Nanobody design against a GIY-YIG domain-containing protein

The nanobody covered a strand-rich face of a GIY-YIG domain-containing protein, along with neighboring helices and loops. This surface offered aromatic rings, exposed backbone and a pair of lysines.

Target sequence: MDDDTVYYVYILETKVKKSGKIKYYTGYTSDLYKRLRQHKENRGAKFCRGKKIKLKYFETHFTRSEAMRRELEIKALTHAEKAKLISTFQNG

Starting nanobody: QLQLVESGGGLVQAGGSMRLSCAASGSISTSVMGWHRQAPGKQRELVAAIDNKGGIYDDSVKGRFTISRDNTKNTVYLQMNSLKVEDTAVYYCARLTRGARSYDYWGQGTQVTVSS

This is the structural model for those sequences.
């Protein structure tokens, strides 16, 4: 049913293959499976190109507008603040 | 209050298969359901998640594990094939309610031990 649409805001851990440096990418989507495939096939965001990616965090929203607003909020967080979000997600 | 109960864990030889089940006491049809695992000395990490469009997987298990659900039984499954010693962990089922920012329910976990 289309009324079951889930809007995601998510964080990818990106790892530069040569140096192993970790940076976080924030995005939103209504189709997390498709979007993750795009990132892994180097057809997603330029930030993720040539890097190993791993989904570390996601949250859900009822509307696209809520997800877009939240994405901007998370993008504005520092690396340490994003790491804290990831930790709370993974540890419950 | 929703309850999530995992079952199906145990001891298995490397290369073997095992199916985990997560029985929910209420409807899961509109939720994102996930399997996470915690290996000794490590942080809990996402293994797989499923919504109404399909499953997503950590790269370490892709092609070997399959998440599925049966909404008539309010049950989520994790089929684990070609098991490796590195898959040894406590496996947790979790529910993320639509509109939530974090998992609102976790199971108590089931131990999976893969021996060589």
């Amino acid at each position: 049913m289309d009324d079951d649409t889930v809007y995601y805001v998510y964080i990818l851990e990106t790892k530069v293959k040569k140096s192993g440096k970790i940076k976080y990418y924030t995005g939103y989507t209504s189709d997390l499976y498709k979007r993750l495939r795009q990132h892994k096939e180097n057809r997603g965001a330029k930030f993720c190109r040539g890097k190993k990616i791993k989904l570390k965090y996601f949250e859900t929203h009822f509307t696209r507008s809520e997800a877009m607003r939240r994405e901007l909020e998370i993008k504005a967080l520092t690396h340490a603040e994003k790491a804290k979000l990831i930790s709370t997600f993974q540890n419950g | 209050q929703l309850q999530l109960v995992e079952s199906g864990g145990g001891l298995v030889q490397a290369g073997g298969s095992m199916r985990l089940s997560c029985a929910a006491s209420g409807s899961i049809s509109t939720s994102v359901m996930g399997w996470h695992r915690q290996a000794p000395g490590k942080q809990r990490e996402l293994v797989a998640a499923i919504d109404n469009k399909g499953g997503i997987y950590d790269d370490s298990v892709k092609g070997r594990f399959t998440i599925s659900r049966d909404n008539t039984k309010n049950t989520v499954y994790l089929q684990m094939n070609s098991l490796k010693v590195e898959d040894t962990a406590v496996y947790y089922c979790a529910r993320l309610t639509r509109g939530a920012r974090s998992y609102d329910y976790w199971g108590q976990g089931t131990q999976v031990t893969v021996s060589s």

Numbering runs sequentially along each chain, not by an antibody scheme. At the start, all three CDR loops met target Phe58, while framework residues reached target Lys40, Lys54 and the C-terminal region. All structures were computed, and every binding outcome is a prediction drawn from the modeled interface, not a measurement. Each step altered the working design, the best one so far, and only improvements were carried forward.

Step 1. D58S and A100E together were predicted to weaken binding. In CDR2, Asp58 had formed a salt bridge with target Lys54, whereas serine made no steady contact. Glu100 in CDR3 kept alanine's backbone hydrogen bonds to target Thr60. The lost charge pair seemed the likelier cause, though neither change was isolated.

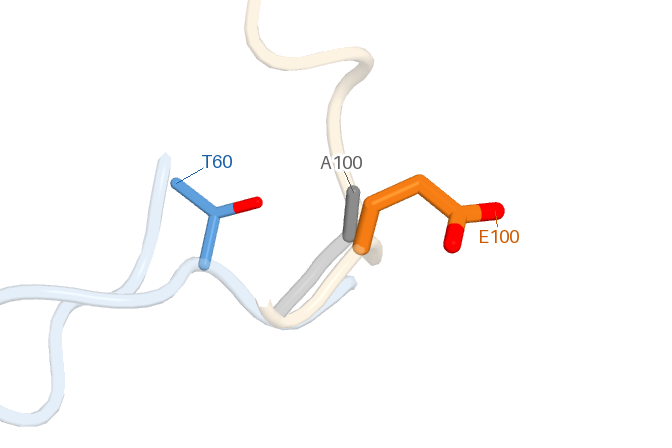
A100E beside target Thr60, with the old side chain gray, the new one orange and target residues blue. In every panel, a dashed line is a polar contact in that particular model; only those that persist from model to model count as bonds in the text.

Step 2. D58Y was predicted to weaken binding. Tyrosine gave up the bridge to target Lys54 and only grazed target Lys40. Binder Asp51 and Lys53 also lost hydrogen bonds, although Asn52 gained one. A neutral ring apparently could not stand in for the carboxylate.

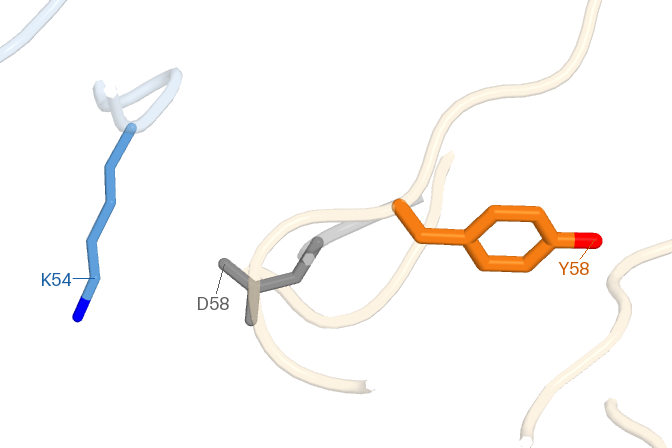
D58Y with target Lys54.

Step 3. With K53S in CDR2, predicted binding weakened. Lysine had hydrogen-bonded to the backbone of target Ser30 and rested against Asp31, where its positive charge may have helped. Serine, probably too short, held neither contact.

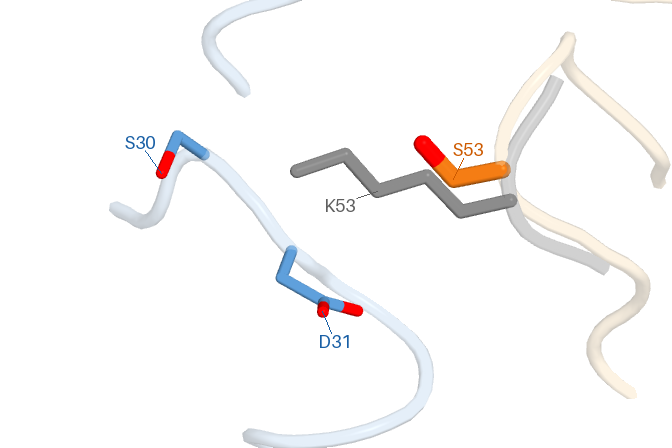
K53S near target Ser30 and Asp31.

Step 4. K53T was predicted to weaken binding as well. Threonine merely brushed target Asp31 and lost the bond to Ser30, suggesting again that a small polar group lacked lysine's reach or charge.

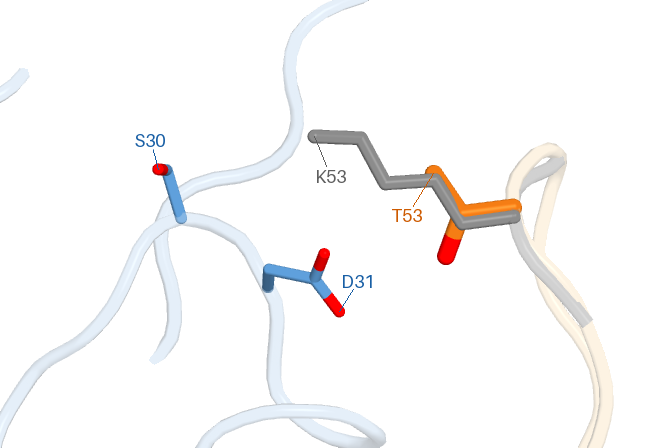
K53T near target Ser30 and Asp31.

Step 5. T97Y in CDR3 left predicted binding about the same and was not kept. Both residues bonded to target Thr60 through their own backbone, which probably made the side chain unimportant.

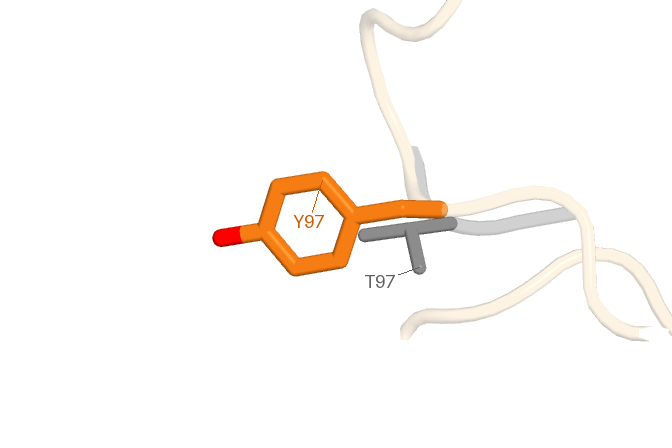
T97Y, with no target residue close enough to draw.

Step 6. D58R was predicted to weaken binding sharply. The variant could not be placed reliably on the target, so its contacts were unknown. Turning the acidic partner of target Lys54 into a positive residue plausibly replaced attraction with repulsion.

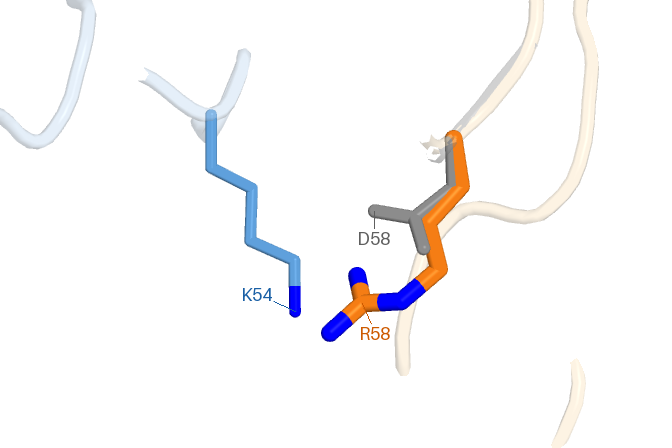
D58R laid onto the earlier design's pose, with target Lys54.

Step 7. Combining K53Y with G99W greatly weakened predicted binding, and no trustworthy arrangement of the complex emerged. Lys53 had contacted target Ser30 and Asp31, and the backbone of CDR3 Gly99 had bonded to target Thr60. Tryptophan may have crowded that close approach, but its effect could not be separated from tyrosine's.

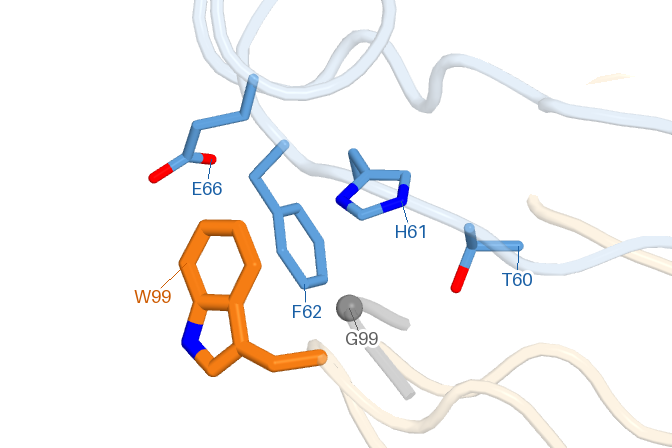
G99W with target Thr60, His61, Phe62 and Glu66.

Step 8. K53T with G99Q was predicted to weaken binding severely, again leaving the binder's placement uncertain. K53T alone had cost less, implicating the glutamine or the combination. Glycine's small size and flexibility may have helped the loop fit beside target Thr60.

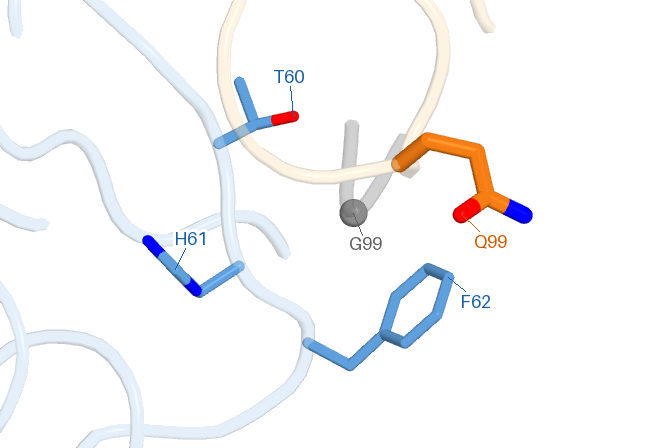
G99Q with target Thr60, His61 and Phe62.

Step 9. L96Y in CDR3 was predicted to strengthen binding and entered the working design. Leucine had lain against target Phe58 and Thr60; tyrosine spanned target Phe58 and Phe89. Binder Val32 added contacts with target Val6 and Thr60, and binder Gln43 with target Gln90. The aromatic packing apparently outweighed hydrogen bonds lost at binder positions 98 to 100.

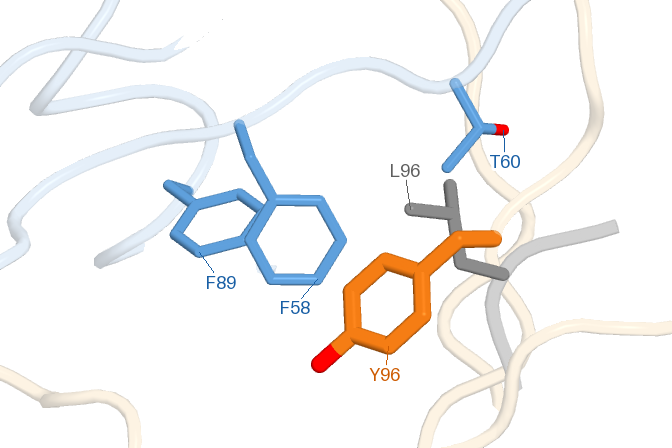
L96Y among target Phe58, Thr60 and Phe89.

Step 10. R98Y in CDR3 made little difference to predicted binding, so arginine stayed. Tyrosine retained the packing against target Thr60, His61 and Phe62, and traded a hydrogen bond to the target's Thr5 backbone for contact with Val6, seemingly an even exchange.

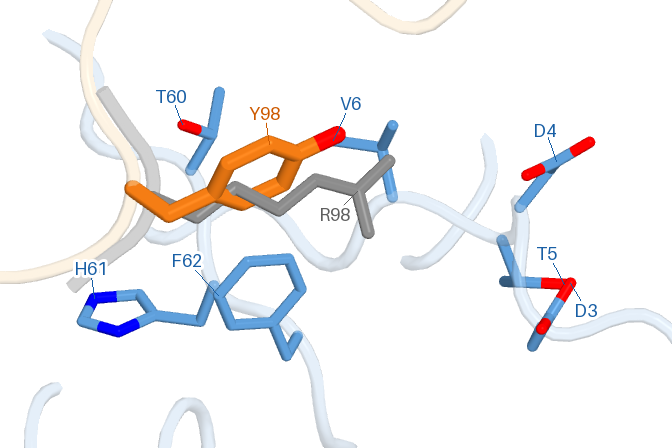
R98Y with target Thr5, Val6, Thr60, His61 and Phe62.

Step 11. After G55F in CDR2, predicted binding was essentially unchanged, and glycine remained. Like glycine, phenylalanine only skimmed target Tyr33, while binder Ile56 lost its contact with that ring. The added bulk appeared to find no useful surface.

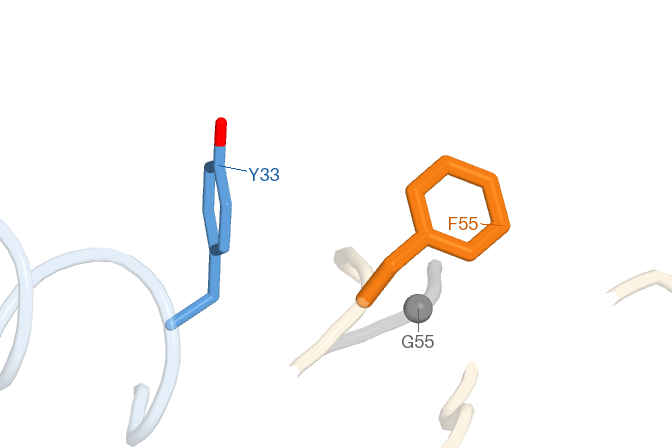
G55F beside target Tyr33.

Step 12. V32N and Y105L were predicted to weaken binding greatly. Val32 in CDR1 had nestled against target Val6, Phe58 and Thr60; asparagine instead hydrogen-bonded to target Tyr8. In CDR3, Leu105 lost tyrosine's contact with target Gly92, and packing by binder His36, Gln43 and Ala49 also disappeared. A polar amide may have suited the largely hydrophobic patch poorly, but either change could have contributed.

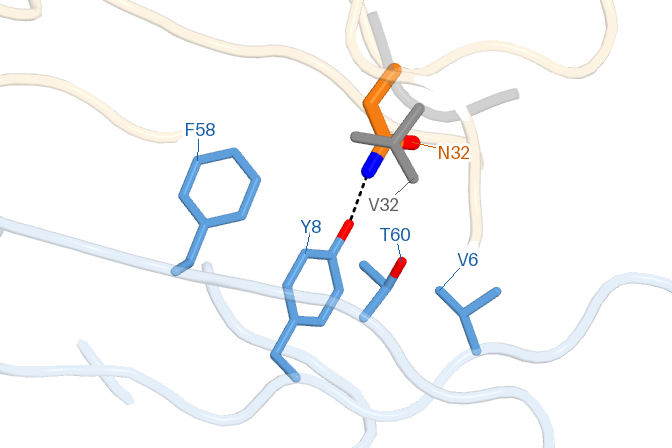
V32N among target Val6, Tyr8, Phe58 and Thr60.

Step 13. G54Q in CDR2 strengthened predicted binding and joined L96Y in the working design. Where glycine had made no lasting contact, glutamine hydrogen-bonded to target Asp31 and leaned on Tyr33. Its length and terminal amide probably let it serve both the ring and the acid.

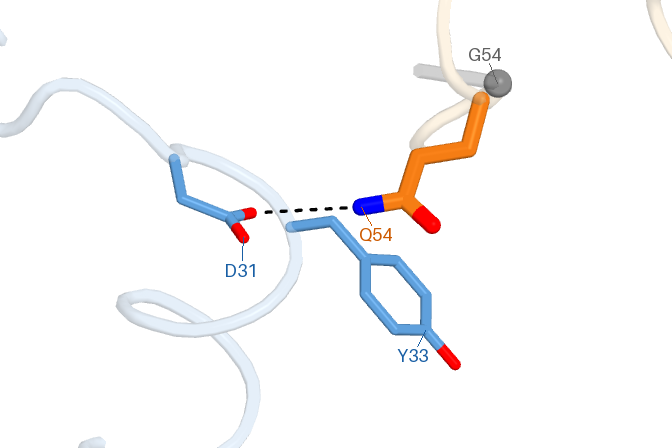
G54Q with target Asp31 and Tyr33.

Step 14. T30R and Y103P together were predicted to strengthen binding, and both were kept. Neither old residue had a steady contact in the working design. Arg30 in CDR1 just reached target Asp3, while Pro103 in CDR3 settled against target Phe89. Framework His36 gained a hydrogen bond to the backbone of target Gln90, and the backbone of binder Arg44 bonded to target Asn91. A closer fit at the target's C-terminal helix may explain the gain, which belonged to the pair.

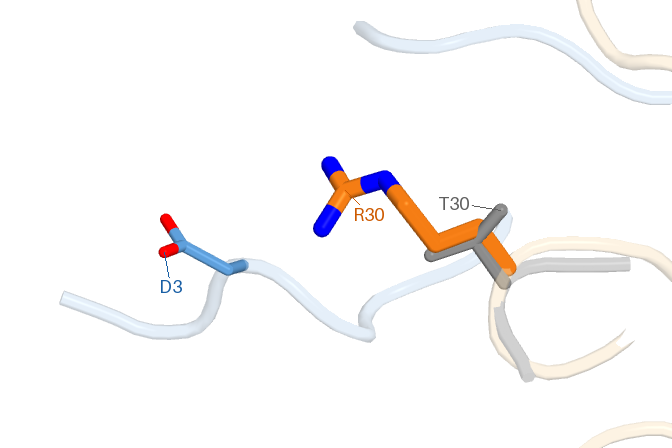
T30R near target Asp3.

Step 15. Predicted binding weakened with N52D and R98L. In CDR2, Asn52 had lightly touched target Asp4; aspartate lost that contact, perhaps through charge repulsion. Leu98 packed much as arginine had, adding target Val6, but lacked its hydrogen bonds to target Thr5 and Thr60. Binder His36 also lost its bond to target Gln90. Neither change was tested alone.

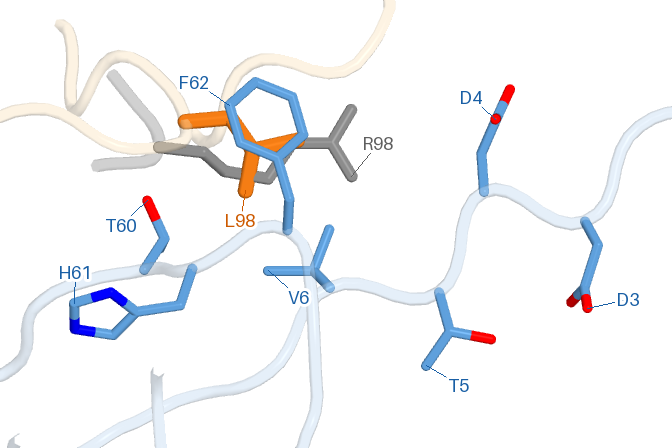
R98L with target Thr5, Val6, Thr60, His61 and Phe62.

Step 16. Y96R plus S102R was predicted to weaken binding markedly. Arg96 touched target Phe58 and Thr60 but no longer Phe89. In CDR3, Ser102 had grazed both phenylalanines, whereas Arg102 bonded to the backbone of target Gly92. Framework contacts with target Gln90 were lost too. New backbone bonds to target Thr60 apparently could not make up for the disrupted packing.

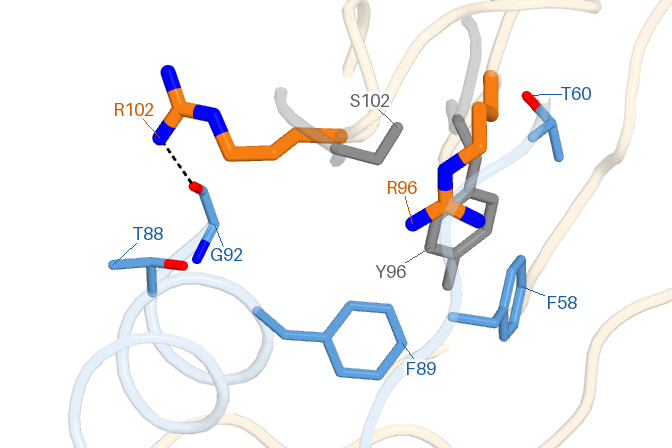
Y96R and S102R with target Phe58, Thr60, Thr88, Phe89 and Gly92.

Step 17. G55W with Y96F weakened predicted binding by a wide margin. The direct contacts did not explain this: Trp55 only skimmed target Tyr33, as glycine had, and Phe96 kept tyrosine's contacts. Elsewhere, some contacts formed, but framework hydrogen bonds to target Gln90 and Asn91 vanished. The added bulk, the missing hydroxyl or both may have shifted the binder.

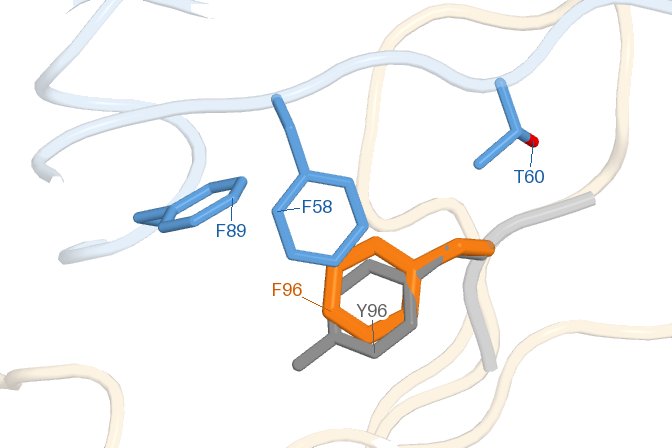
Y96F among target Phe58, Thr60 and Phe89.

Step 18. Y96T was predicted to weaken binding greatly. Threonine retained contact with target Phe58 but lost Phe89 and the backbone bond to Thr60. Binder Val32 lost some packing and His36 its hydrogen bond, although Gly99 and Ala100 regained bonds to target Thr60. The small side chain probably could not span the two target rings.

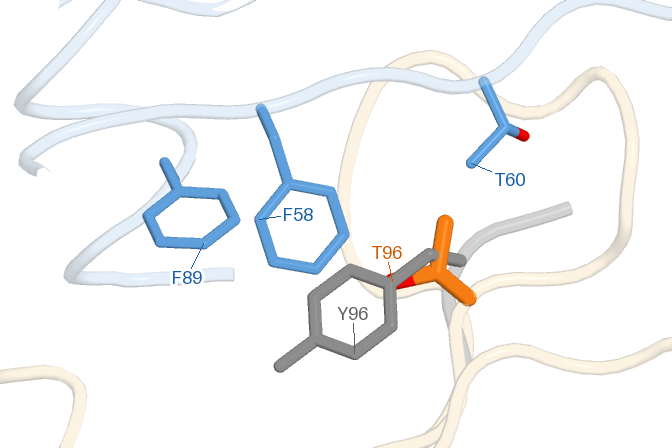
Y96T among target Phe58, Thr60 and Phe89.

The best design came from step 14 and carried T30R, G54Q, L96Y and Y103P. It was predicted to bind far more strongly than the start, with a confidently modeled interface.

Final sequence: QLQLVESGGGLVQAGGSMRLSCAASGSISRSVMGWHRQAPGKQRELVAAIDNKQGIYDDSVKGRFTISRDNTKNTVYLQMNSLKVEDTAVYYCARYTRGARSPDYWGQGTQVTVSS

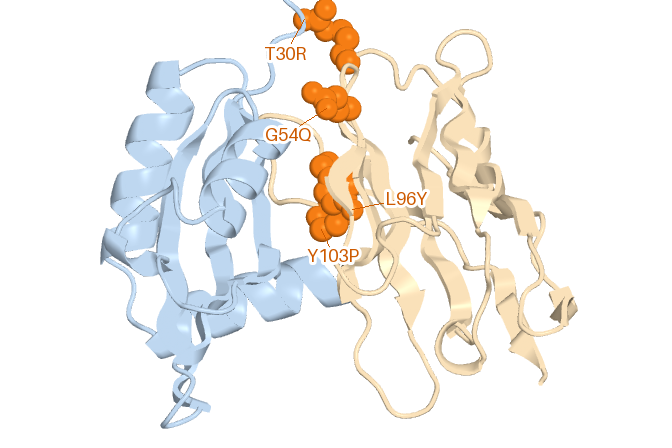
The final complex, with the target pale blue, the binder pale orange and the changed side chains as orange spheres.

The predictions favored a packed center, with binder Tyr96 spanning target Phe58 and Phe89 and nonpolar Val32 nearby. Around it, they favored acidic Asp58 facing target Lys54, a long polar Gln54 beside target Tyr33, and Arg30 with Pro103 as a pair. The CDR3 backbone held target Thr60, binder Ile56 covered target Leu32, Tyr33 and Leu36, and the framework engaged target Lys40, Lys54, Gln90 and Asn91. Lysine was preferred at binder position 53 when tested, although it had no steady contact in the final model.

Extra aromatic rings at binder positions 55, 97 and 98 brought no predicted gain. The models argued against removing the negative charge at 58 or shrinking Tyr96 and, less directly because the changes came in pairs, against enlarging Gly99 or making Val32 polar.